# Mutating a minibinder against a Streptomyces acyltransferase

The surface that the binder covered on this Streptomyces acyltransferase had two main parts: a helical face rich in alanine and other nonpolar residues, and a strand near the end of the chain.

Target sequence: MSSSEALLRLTVAALMYATGESQTDLGQGLRLSQGQVSRKQSGESGGSSWTLADLDRLSAHYGIPVSDLFCGVDHAVKCLPAHRRAATVGGLQTTITP

Starting minibinder, 89 residues: SPPPREVRSVTAVQFGDRALLSFEADGRQSFHPVSREAKETLLAALRAVAAGEPAPIDEVEAEPGFRLRYIDGALRIEIDGEVFLFRPQ

The two are predicted to dock like this:
């Protein structure tokens, strides 16, 4: 799993949380089923990746330029238009490895 | 119960009094909304175990469906029906 793909998945999860969207809700916005969204987010065996076309759709859906989806979770959440937010502006990201 | 999956990383993103946890294990990611307090409980345990120290509490239910247990130098994490093992290198 690439570090860029892992960051994108985390960013999408954070955006869904910030907007109050389920995977079904996001799927409607991206013209994907809930199952397709689930597979793209989990990275499971035989699963899908977010494609370049998906990035364009994510950008249109959230109102965030594609490049800003890769600048860190906090940055992406801060780029959300105010009317899309359901939660407090995002905060500190902490990563711990063994 | 399912066998634990060994964690490569744990990431937490805090949104006020809420947080989102992400576990990377076996080439897969999972995402778990939790309270800020549950996130702090997890991070305290992870930091101690990563440093080679015992977790502050041997076993705790940080919130419903989210349980931590310190066993044999590792932290066992049960969350949303999934089981992870954080073992320091």
């Amino acid at each position: 799993m690439s570090s860029s793909e892992a960051l994108l998945r985390l960013t999408v999860a954070a955006l869904m949380y910030a907007t109050g969207e389920s995977q079904t809700d996001l799927g409607q916005g991206l013209r994907l089923s809930q199952g397709q969204v689930s597979r793209k987010q989990s990275g499971e065996s035989g699963g899908s990746s977010w494609t370049l076309a998906d990035l364009d759709r994510l950008s249109a859906h959230y109102g965030i330029p594609v490049s800003d989806l890769f600048c860190g979770v906090d940055h992406a959440v801060k780029c959300l238009p105010a009317h899309r937010r359901a939660a407090t502006v995002g905060g500190l990201q902490t990563t711990i490895t063994p | 119960s399912p066998p634990p999956r060994e964690v490569r990383s744990v990431t937490a993103v805090q949104f006020g009094d809420r947080a989102l946890l992400s576990f990377e294990a076996d080439g897969r990611q999972s995402f778990h909304p939790v309270s800020r307090e549950a996130k702090e409980t997890l991070l305290a345990a992870l930091r101690a175990v990563a440093a080679g120290e015992p977790a502050p509490i041997d076993e705790v239910e940080a919130e419903p469906g989210f349980r931590l247990r310190y066993i044999d130098g590792a932290l066992r994490i049960e969350i949303d029906g999934e089981v992870f093992l954080f073992r320091p290198q």

All structures and effects on binding described here were computed predictions, and none was measured.

At the start, the binder's first strand paired with target residues G91 to I96. Binder residues V13, F15, L20 and F31 lay on the helical face around target L10, A13, A14 and Y17. Each design added two mutations to the baseline, meaning the best design up to that point. Mutated positions always refer to the binder.

## 1. Positions 14 and 20

For the variant with Q to R at position 14 and L to F at position 20, predicted affinity was far lower than the baseline's. Q14 had paired with the backbone of target G91 and L92, and L20 had rested on target A13 and A14. No reliable binding arrangement emerged, perhaps because phenylalanine fitted poorly against the alanines.

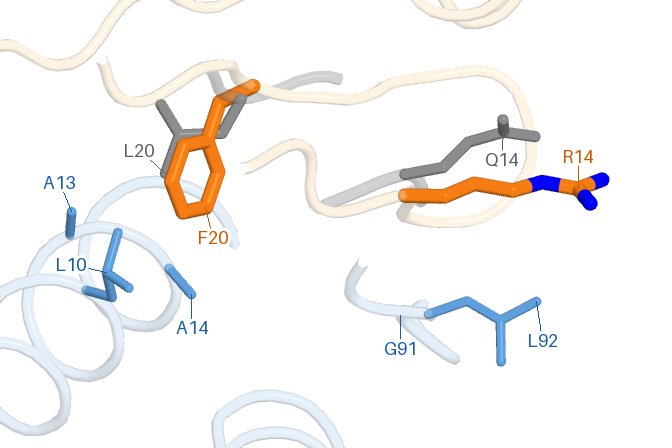
Q to R at position 14 and L to F at position 20 near target A13, A14, G91 and L92, with old side chains gray, new ones orange and target residues blue. In every panel, a dashed line is a polar contact in that particular model; the text counts only contacts that most of the models share.

## 2. Positions 13 and 47

With V to L at position 13 and R to P at position 47, modelled binding trailed the baseline badly, and the binder's placement became uncertain. V13 had nestled against target L10, V73 and Q93, whereas R47 only grazed the target strand. Leucine may have crowded the site, or proline may have disrupted the binder's helix.

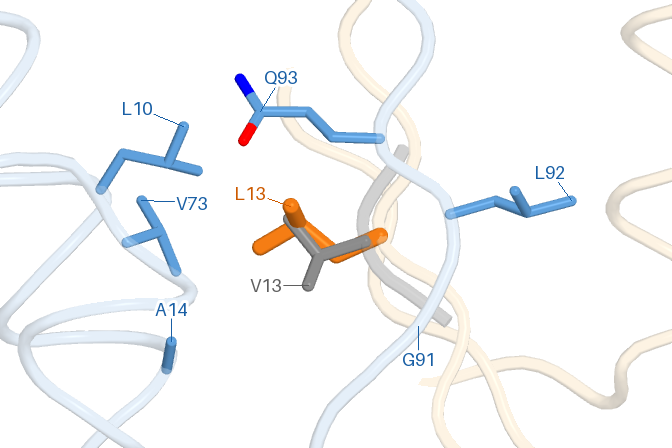
V to L at position 13 among target L10, V73 and Q93.

## 3. Positions 20 and 29

The predicted effect of L to M at position 20 and Q to V at position 29 was severely detrimental, leaving no dependable complex. Q29, in the third strand, had hydrogen-bonded to the backbone of target A6, which a valine side chain cannot do. Flexible methionine may also have covered target A13 and A14 less well.

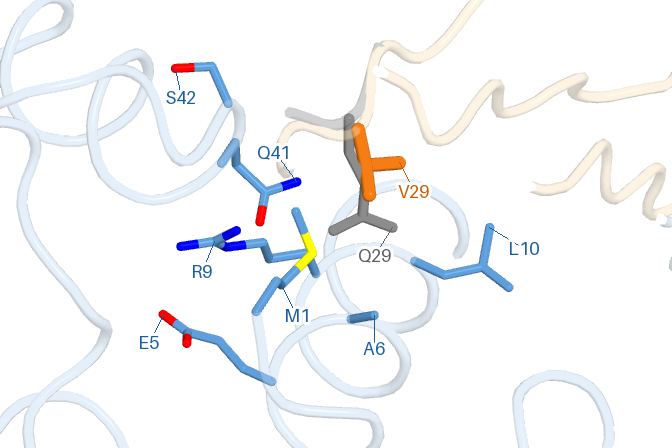
Q to V at position 29, overlaid on the baseline pose, near target A6, R9 and S42.

## 4. Positions 10 and 18

Introducing V to M at position 10 and R to V at position 18 gave much looser predicted binding. V10 had paired with the backbone of target I96, and R18 had leaned on target Y17. The variant could not be placed reliably, so the cause remained unclear.

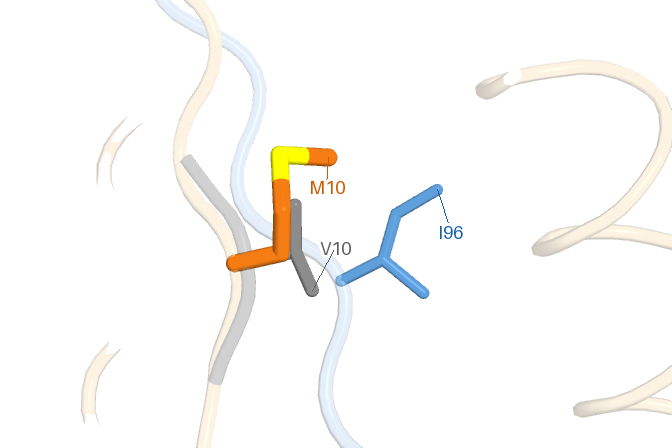
V to M at position 10, overlaid on the baseline pose, beside target I96.

## 5. Positions 11 and 18

The variant with T to K at position 11 and R to F at position 18 had lower computed affinity than the baseline. K11 still touched target Q93 and T95 but lacked threonine's hydrogen bond to T95. The binder shifted, and position 18 left target Y17 for L10 and A13, possibly because the ring favored that nonpolar patch. Binder D17 gained a salt bridge to target R9, but binder V13 and F15 lost some nonpolar contacts.

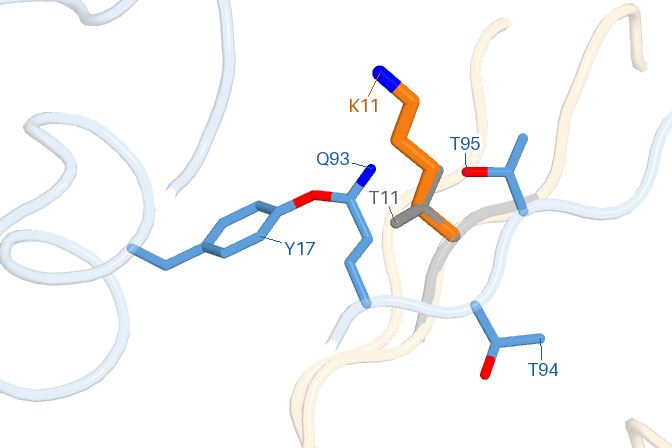
T to K at position 11 near target Q93 and T95, with the old binder overlaid on the new pose.

## 6. Positions 31 and 47

With F to D at position 31 and R to I at position 47, expected binding fell far behind the baseline, and no clear pose remained. F31 had lain against target R9, L10, A13 and Q41, while R47 was peripheral. Burying a charged carboxylate in place of the ring was probably costly.

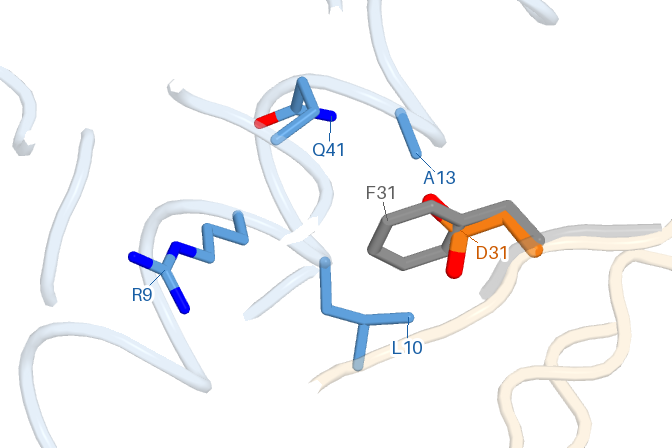
F to D at position 31, overlaid on the baseline pose, among target R9, L10, A13 and Q41.

## 7. Positions 31 and 89

The modelled effect of F to I at position 31 and Q to F at position 89 was detrimental. I31 retained target R9, L10 and A13 but missed Q41, and F89 drew back from target P98. Binder Q29 lost its backbone bond to target S42, although binder R5 gained a salt bridge to target E44. Isoleucine seemed only a partial substitute for the larger ring.

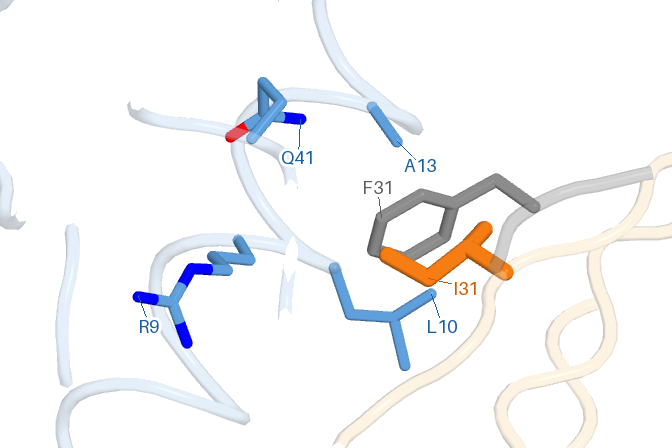
F to I at position 31 among target R9, L10, A13 and Q41.

## 8. Positions 12 and 15

Introducing A to Q at position 12 and F to Y at position 15 loosened predicted binding. Q12 added hydrogen bonds to target L92 and T94, and Y15 additionally reached target V89. However, binder F31 lost target Q41 and binder L43 lost target T94, suggesting that the larger side chains disturbed the fit elsewhere.

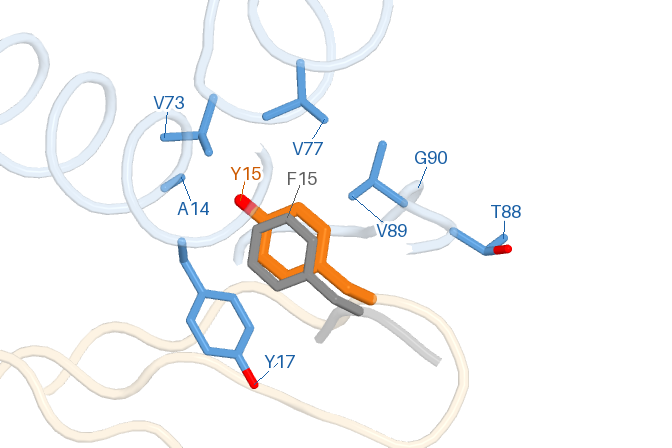
F to Y at position 15 near target A14, Y17, V77 and V89.

## 9. Positions 16 and 24

For the variant with G to K at position 16 and E to R at position 24, predicted affinity was higher. Both positions had only brushed the target. K16, in a loop, now formed a backbone hydrogen bond with target V89, and R24 settled against target A6, though binder V13 lost target Q93. Longer strand pairing or the added packing could explain the gain. Both mutations entered the baseline.

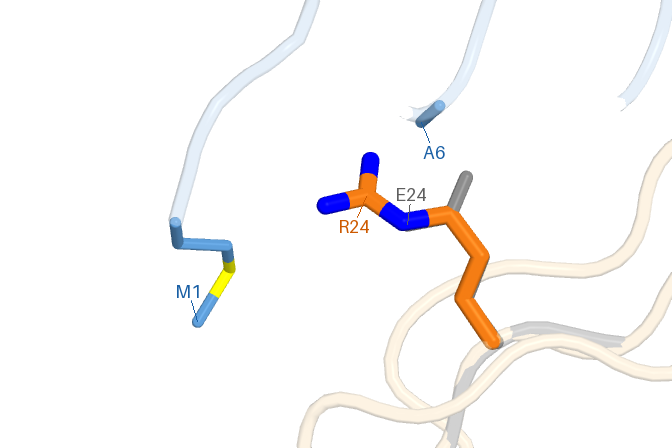
E to R at position 24 beside target M1 and A6.

## 10. Positions 14 and 24

With Q to Y at position 14 and R to K at position 24, computed binding trailed the new baseline by a wide margin. Y14 kept its backbone bonds and added contact with target L92, but the shorter K24 scarcely reached target A6. Binder K16 also lost its bond to target V89, so both recently gained contacts were undone.

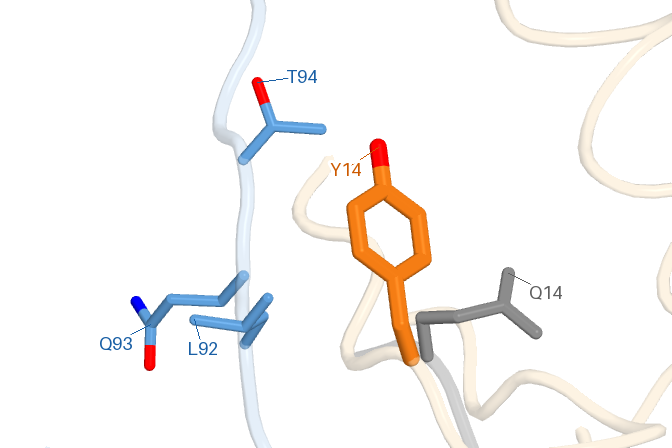
Q to Y at position 14 beside target L92, Q93 and T94.

## 11. Positions 13 and 50

The predicted effect of V to K at position 13 and A to S at position 50 was strongly detrimental, with no credible pose. A50 had hardly met the target. The likelier cause was a long, charged lysine where valine had faced the nonpolar target residues L10 and V73.

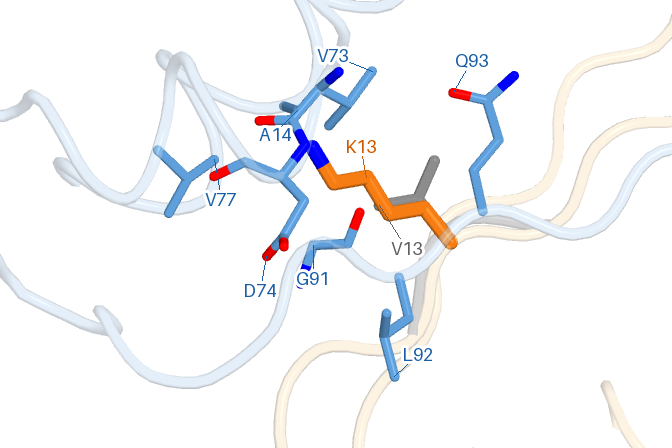
V to K at position 13, overlaid on the baseline pose, near target V73, D74 and V77.

## 12. Positions 16 and 28

Introducing K to R at position 16 and R to P at position 28 made modelled binding much looser. R16 lacked the backbone bond to target V89 and merely skimmed T88. P28 still touched target E44, but proline offers neither a positive charge nor a backbone NH, and it may have distorted the third strand.

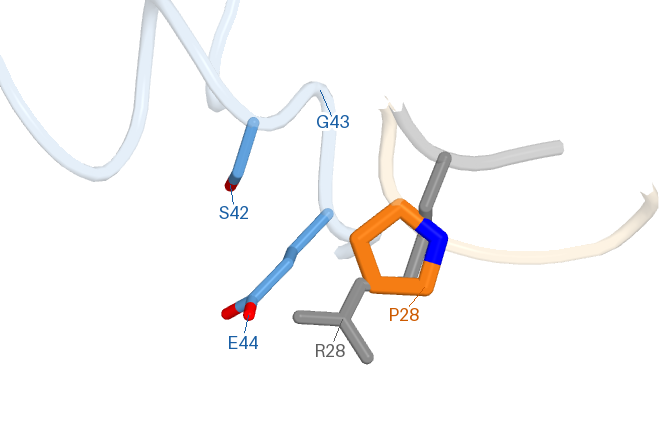
R to P at position 28 beside target S42, G43 and E44.

## 13. Positions 11 and 12

The variant with T to I at position 11 and A to Y at position 12 had far lower expected affinity and no well-defined placement. Isoleucine lacks the hydroxyl that had bonded to target T95. Tyrosine may have been too bulky where A12 had paired with target T94.

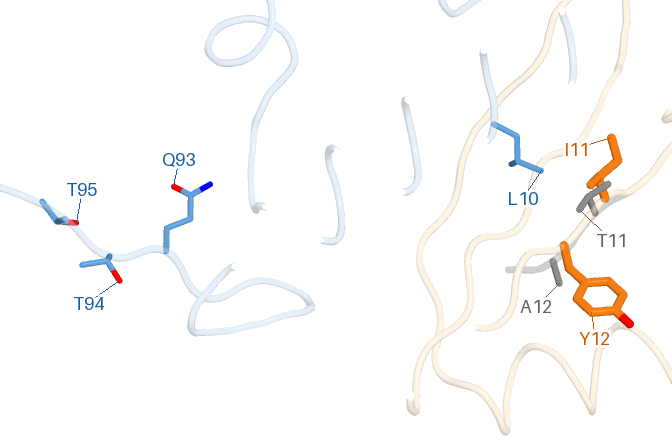
T to I at position 11 and A to Y at position 12 near target Q93, T94 and T95.

## 14. Positions 13 and 20

With V to A at position 13 and L to V at position 20, predicted binding lagged far behind the baseline, and the pose was unresolved. Both mutations shortened nonpolar side chains, plausibly leaving gaps over target L10, V73, A13 and A14.

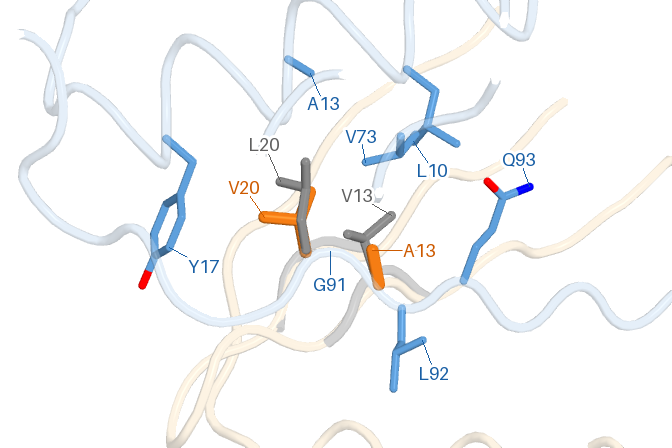
V to A at position 13 and L to V at position 20, overlaid on the baseline pose, near target L10, A13 and V73.

## 15. Positions 33 and 62

The computed effect of P to T at position 33 and A to L at position 62 was favorable. Neither position had made lasting target contact. T33 now met target Y17, while L62 stayed off the interface. Binder F15 gained target V89 as binder K16 lost its bond there. Threonine suits a strand better than proline, which may have helped, though its effect was not isolated. Both mutations joined the baseline.

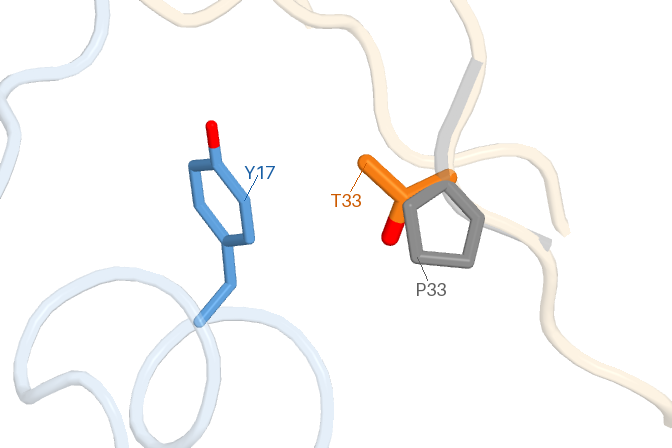
P to T at position 33 beside target Y17.

## 16. Positions 29 and 43

Introducing Q to L at position 29 and L to H at position 43 gave far looser predicted binding and no trustworthy complex. Like valine earlier, leucine could not supply glutamine's side-chain bond to target A6. Histidine also put a polar ring where the binder's helix had rested on target T94.

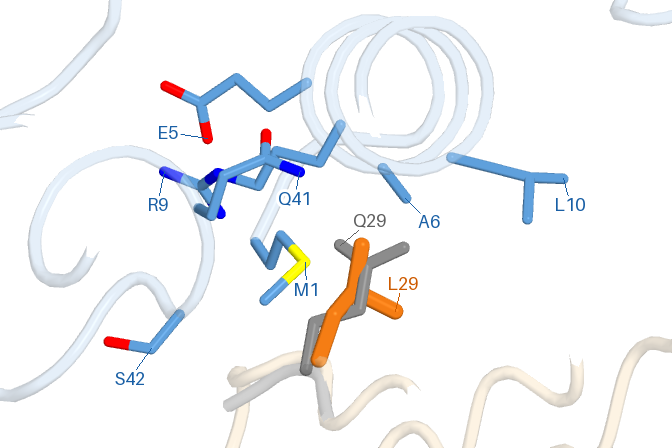
Q to L at position 29, overlaid on the baseline pose, near target A6, R9 and S42.

## 17. Positions 6 and 37

For the variant with E to R at position 6 and E to A at position 37, modelled affinity was higher, and it became the baseline. Neither position held a steady target contact before or after. Binder V13 regained target Q93, but the contacts did not otherwise explain the result.

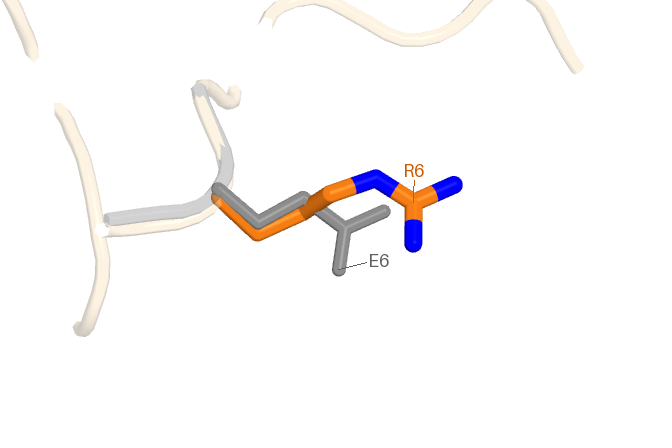
E to R at position 6, with no target residue close enough to draw.

## 18. Positions 8 and 14

With R to V at position 8 and Q to E at position 14, predicted binding trailed the baseline. Position 8 remained at the fringe of target T97 and P98. Q14 had bonded to the backbone of target G90 and G91, whereas E14 paired with G91 and L92 and no longer packed against G91. That change or the added negative charge may have contributed.

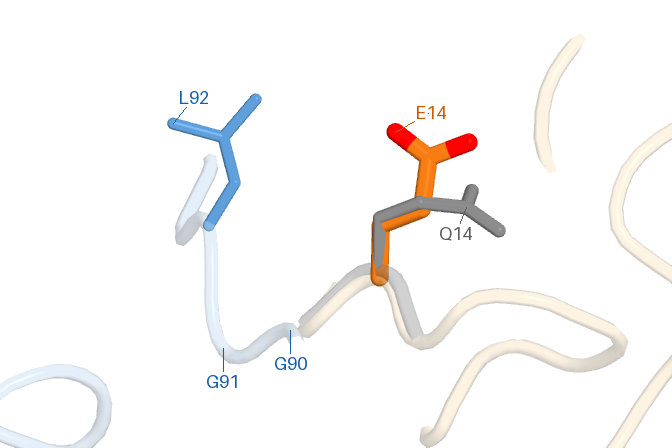
Q to E at position 14 beside target G90, G91 and L92.

## 19. Positions 13 and 28

The expected effect of V to Q at position 13 and R to H at position 28 was severely detrimental, and the binder had no reliable placement. Glutamine brought a polar group to the site facing target L10 and V73. Histidine, mostly uncharged, was unlikely to preserve the salt bridge to target E44.

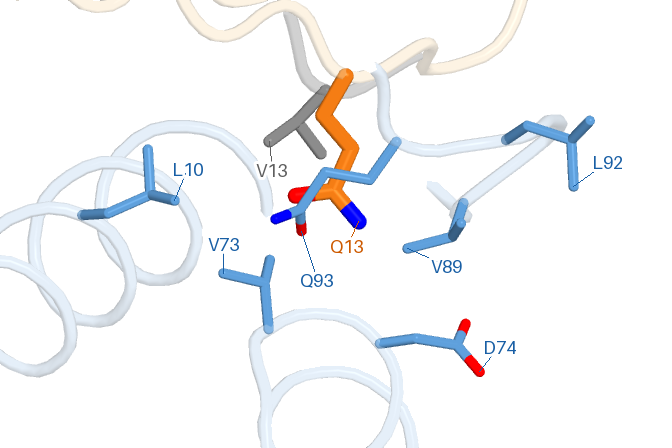
V to Q at position 13, overlaid on the baseline pose, near target L10, V73 and Q93.

## The best design and what the predictions favored

Design 17 was the best overall, with predicted binding far better than at the start. It carried E to R at positions 6 and 24, G to K at position 16, P to T at position 33, E to A at position 37 and A to L at position 62.

Final sequence: SPPPRRVRSVTAVQFKDRALLSFRADGRQSFHTVSRAAKETLLAALRAVAAGEPAPIDEVELEPGFRLRYIDGALRIEIDGEVFLFRPQ

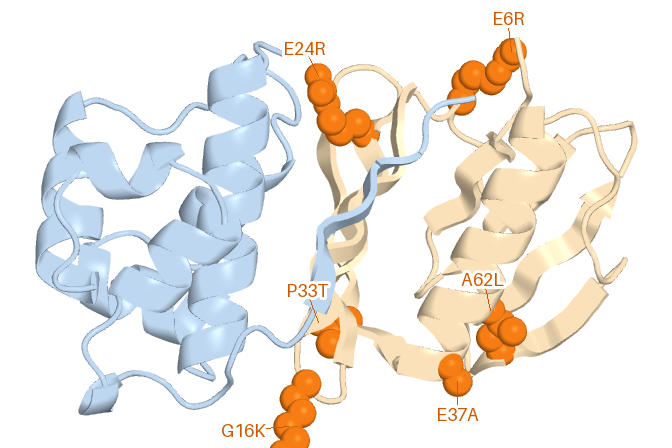
The final complex, with the target pale blue, the binder pale orange and side chains that differ from the start as orange spheres.

Because mutations came in pairs, preferences at single positions remained inferences. The predictions favored a binder that paired its backbone with target T88 to I96 through positions 10, 12, 14 and 16. That stretch did best with a hydrogen-bonding threonine at 11, a small residue at 12 and glutamine at 14, while nonpolar binder residues L43, L46 and F86 covered target I96.

Against the helical face, the predictions favored closely sized nonpolar side chains: valine at 13, leucine at 20 and phenylalanine at 15 and 31. Around these, binder Q29 supplied a hydrogen bond to target A6, and binder R28 a positive charge for target E44. Binder R18 and T33 met target Y17, and binder R24 met target A6.

Predicted gains came from mutations at the rim or away from the interface, with the core left intact. The changes to avoid were resizing the core side chains, making them polar or charged, replacing Q29 with a nonpolar residue, and putting proline into a strand or helix.